Target, bovine Ran guanine nucleotide release factor: MEPTRDNPLFGGAFSATLPPGAIDVSDLRPVPDHQEVFCHRVTDQSLIVELLELQAHVQGEEAARYHFEDVGGVQEARAVQVETVQPLVLEKLALRGCCQEAWILSGQQQVAKENQQVAKYVTLHQALLRLPQYQTDLLLTFNQPPPENRSSLGPENLSIPPWSLGDFEQLVTSLTLHDPNIFGPE

Starting design, an 87-residue minibinder: MELEIRFKANGETVVVEIDKDNLNPKDLRKTLIEGLGDESYSKDPAGQFIIDSAIRVIRRLAKKLDESGDEVETKVLKGAVEIRRER

The site spans the target's R29–H34 loop, a sheet bearing V37, I48 and E50, and a helix carrying H67, D70 and V74. The binder's first strand pairs with the loop, while its third helix lies across the sheet and target helix. All structures and binding effects here are computed, and none is measured.

## Variant 1: Y41E+S53L

Binder Y41, in helix 2, rests against target R29 and hydrogen-bonds to the P30 backbone, while S53, in helix 3, bonds to target E50. Predicted binding is essentially unchanged, so the starting design remains the parent. E41 touches target R29 and P30, and L53 meets I48, E50 and V71. New packing may offset the lost hydrogen bonds.

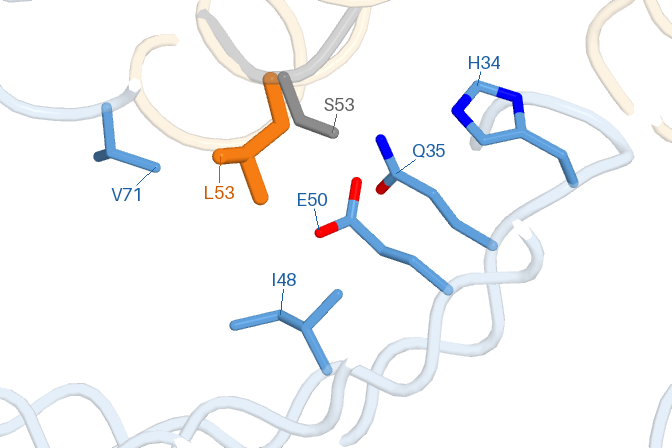
S53L near target I48, E50 and V71, with the old side chain gray, the new one orange and target residues blue. These views use one predicted model apiece and draw its polar contacts as dashes; some don't hold up in repeat predictions, and the text doesn't count them.

## Variant 2: F7E+S40A

In strand 1, F7 covers target P30, V31 and P32; in helix 2, S40 hydrogen-bonds to target R29. The modelled interaction gets weaker. The binder shifts, E7 reaches only P30, and A40 merely touches R29. Putting a charge against this nonpolar patch may be costly, as may losing the serine's bond.

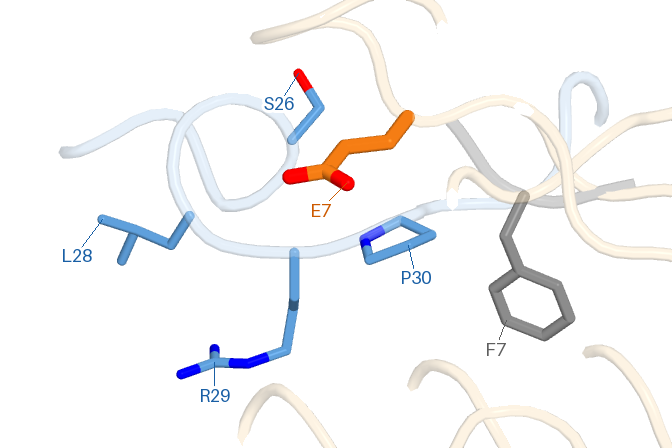
F7E near target S26, L28, R29 and P30, with the old binder overlaid on the new pose.

## Variant 3: G79D

Binder loop residue G79 grazes target D33. A slight predicted gain makes this variant the parent. D79 has no persistent partner on the target, so the contacts leave the gain unexplained.

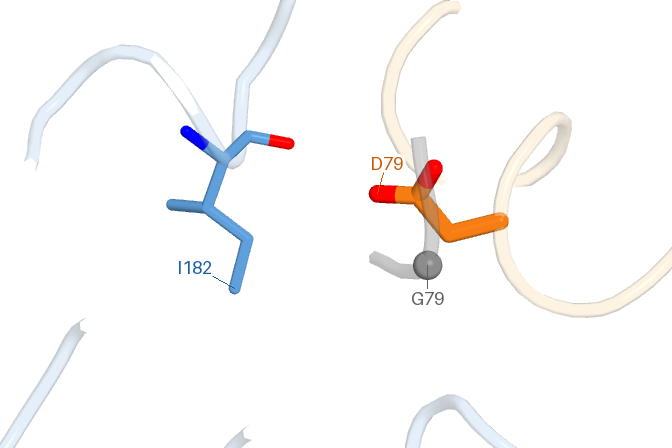
G79D with target I182.

## Variant 4: P25N+V76L

P25, in helix 1, brushes target V74, and binder loop residue V76 has no stable contact. Predicted affinity is lower. N25 bonds to the V74 backbone and L76 meets target L51, L52 and T136, but binder N10 loses hydrogen bonds to target S26 and D27, which may outweigh the additions.

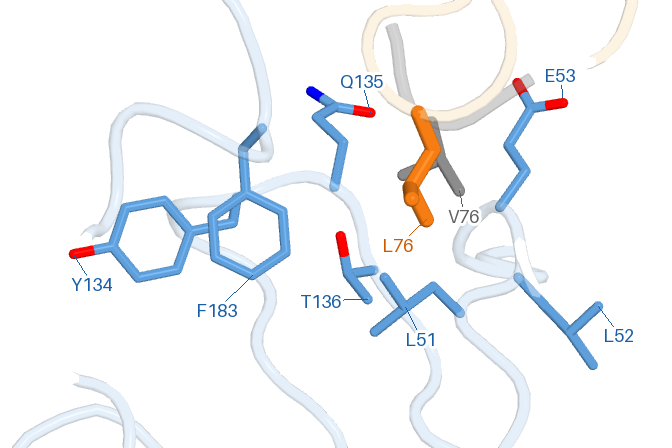
V76L near target L51, L52 and T136.

## Variant 5: K75T

K75, in the same binder loop, makes no lasting target contact. The change brings no clear predicted gain or loss and is not kept. T75 is likewise unengaged, suggesting that this side chain matters little here.

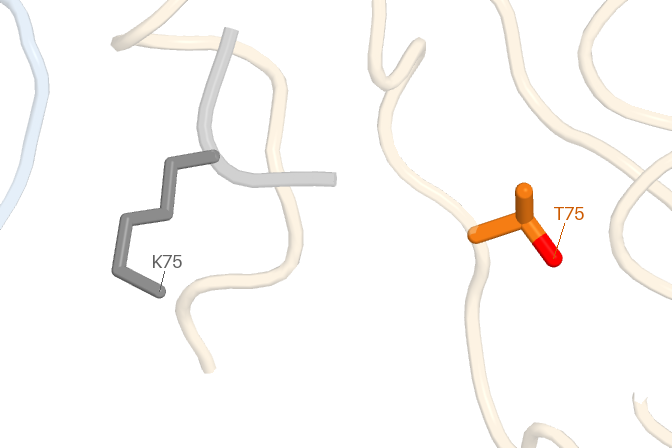
K75T, with the old binder overlaid on the new pose and no target residue close enough to draw.

## Variant 6: V76W

The parent's V76 still lacks a steady partner. Predicted binding is slightly reduced. W76 lies against target L51, L52 and E53 and hydrogen-bonds to T136, while binder N10 loses its backbone bond to target S26. As with leucine, extra bulk here may disturb contacts elsewhere.

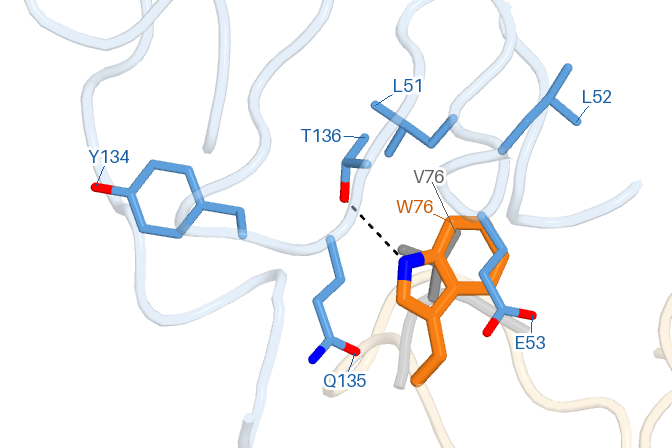
V76W beside target L51, L52, E53 and T136.

## Variant 7: F49T+I50Y

In helix 3, F49 contacts target I48, V71 and T141, and I50 sits against target P32 and V37. The result is a predicted loss. T49 retains only I48, whereas Y50 extends to target V25, R29 and V31. Lost hydrophobic cover at 49 or crowding at 50 could be responsible.

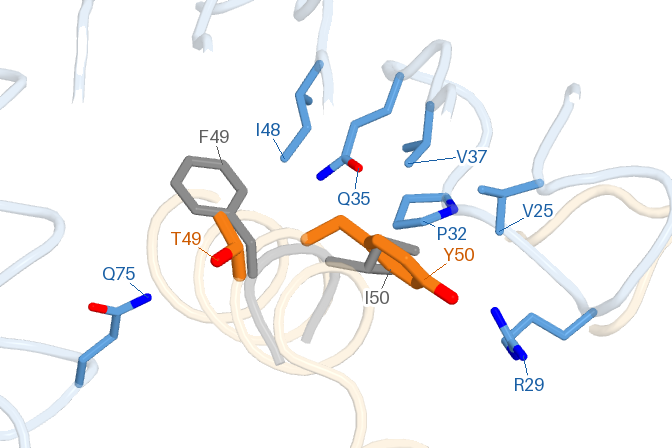
F49T+I50Y among target V25, R29, P32, V37 and I48.

## Variant 8: K8Y+I50M

K8, in strand 1, hydrogen-bonds to the backbones of target V31 and Q35; I50 touches target P32 and V37. Predicted affinity stays about level, and the parent is retained. The pose shifts, pairing the Y8 backbone with target D33. M50 keeps the isoleucine's contacts and adds packing with V31 and Q35, so a flexible nonpolar chain seems tolerated.

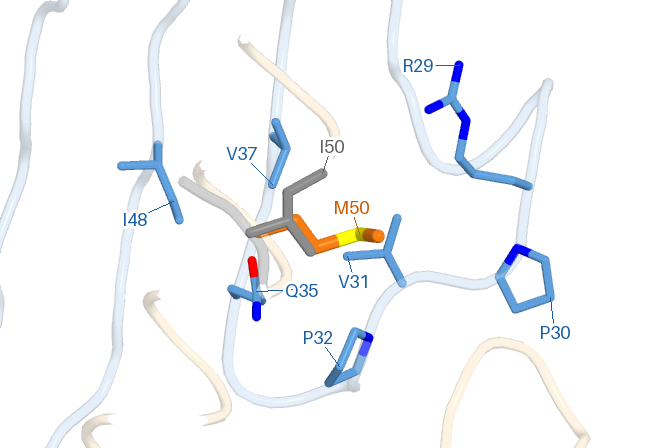
I50M near target V31, P32, Q35 and V37.

## Variant 9: Y41W

Binder Y41 lies against target R29 and P30, bonding to the latter's backbone. The modelled interaction is about as strong as before, and tyrosine stays. W41 keeps both packing partners and forms a backbone hydrogen bond with R29, suggesting that either ring serves.

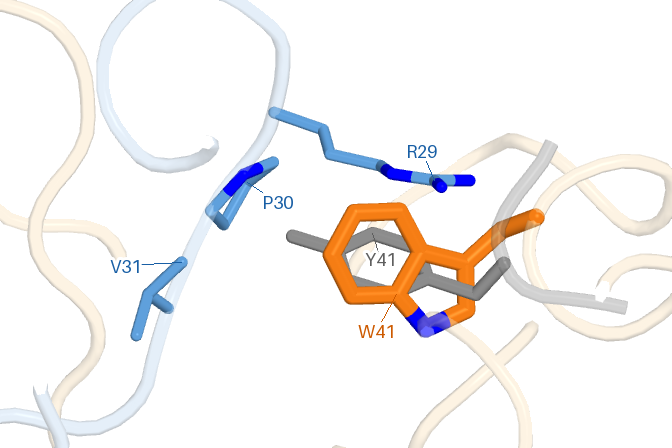
Y41W beside target R29, P30 and V31.

## Variant 10: V14Y+S40Q

V14, in strand 2, contacts target P30, while binder S40 now only skims target R29. The predicted gain is large, and both changes enter the parent. Y14 rests on P30 and Q40 on R29. The binder shifts, with its K8 replacing R6 as backbone partner of target D33. The larger side chains may support this arrangement, since similar pairing brings no benefit in variant 8, but neither change is tested alone.

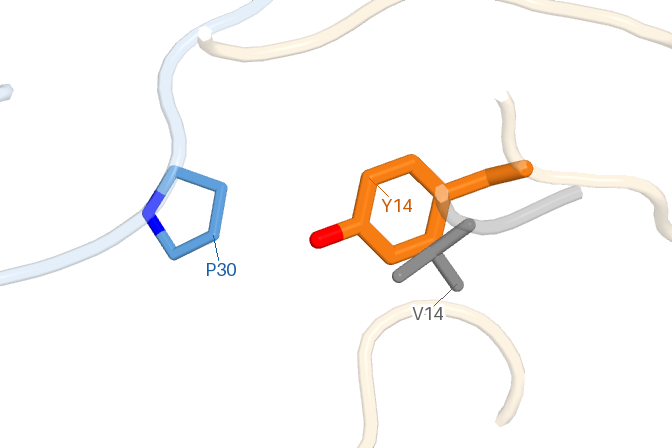
V14Y at target P30, with the old binder overlaid on the new pose.

## Variant 11: P45S+T74L

P45 begins helix 3 against target D44 and P145; binder loop residue T74 scarcely reaches target E53. Predicted binding is improved, and this variant becomes the parent. S45 hydrogen-bonds to target D44 and N143, and L74 settles against target H34 and E53. Serine offers a hydroxyl and backbone NH that proline lacks, while leucine adds nonpolar surface; either may help.

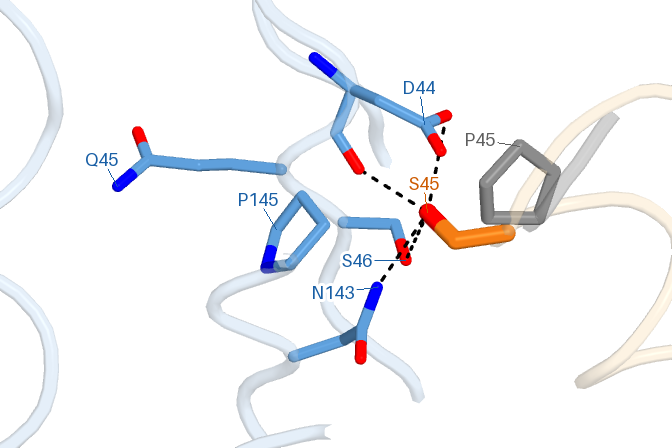
P45S near target D44, N143 and P145.

## Variant 12: D52N+A54L

In helix 3, D52 touches target V74, and A54 grazes target H34 and Q35. Predicted affinity hardly moves, leaving the parent in place. N52 keeps the V74 contact and L54 stays peripheral, which may explain the indifference.

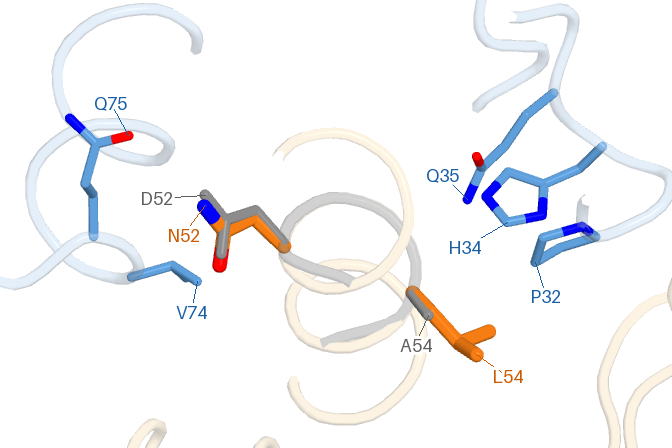
D52N+A54L with target P32, H34, Q35 and V74.

## Variant 13: V76P

In the current parent, V76 nestles against target L51, L52, E53 and T136. The modelled interaction gets much weaker. P76 keeps all but E53, while target D33 reverts to pairing with binder R6 instead of K8. Proline's constrained backbone may reshape the loop and unsettle the wider interface.

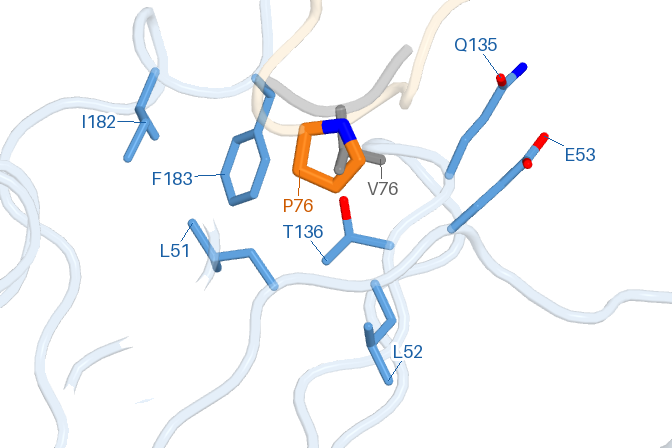
V76P near target L51, L52, E53 and T136.

## Variant 14: N10K+I50W

Binder loop residue N10 hydrogen-bonds to target S26, V31 and D33 and touches P30; I50 contacts target P32, V37 and Q35. A large predicted loss follows. K10 gains a salt bridge to target D27 but gives up V31 and P30, and W50 loses the backbone bond to Q35. The broken asparagine network, the bulky indole or both may be responsible.

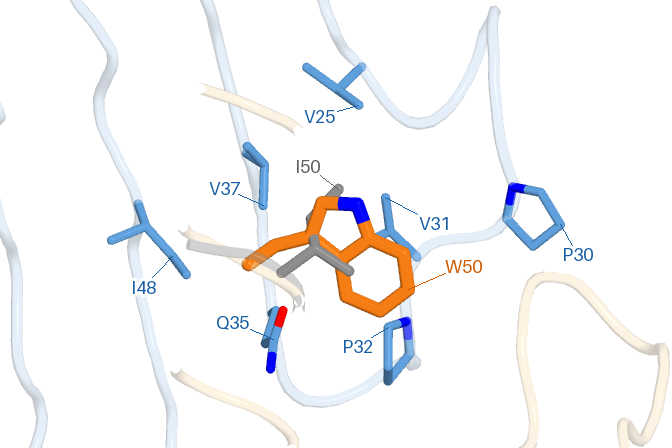
I50W among target P32, Q35 and V37.

## The resulting design

The best design is variant 11, which carries V14Y+S40Q+P45S+T74L+G79D and is predicted to bind far better than the start.

Its sequence: MELEIRFKANGETYVVEIDKDNLNPKDLRKTLIEGLGDEQYSKDSAGQFIIDSAIRVIRRLAKKLDESGDEVELKVLKDAVEIRRER

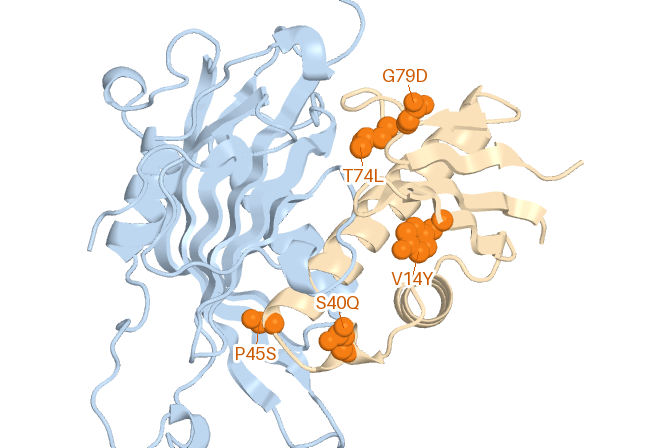
The final complex, with the target pale blue, the binder pale orange and changed side chains as orange spheres.

At the target's R29–D33 loop, the predictions favor backbone pairing through binder K8 and N10, an aromatic ring at 41, and a salt bridge from binder D44 to target R29. Tyrosine at 14 together with glutamine at 40 gives the largest predicted gain.

Along helix 3, the favored design has a small hydrogen-bonding residue at 45 and hydrophobic side chains at 49 and 50, facing target I48, P32 and V37. Basic R56, R60 and K64 pair with target E50, D70 and E53, respectively, although no variant tests them. In the binder's late loop, aliphatic L74 and V76 cover target H34 and L51–E53.

The predictions disfavor proline at 76 and, mildly, tryptophan there. Paired changes also suggest avoiding aromatics at 50, a small polar residue at 49, glutamate at 7 and lysine at 10. Added contacts alone do not ensure a predicted gain, particularly when hydrogen bonds to the target loop are lost.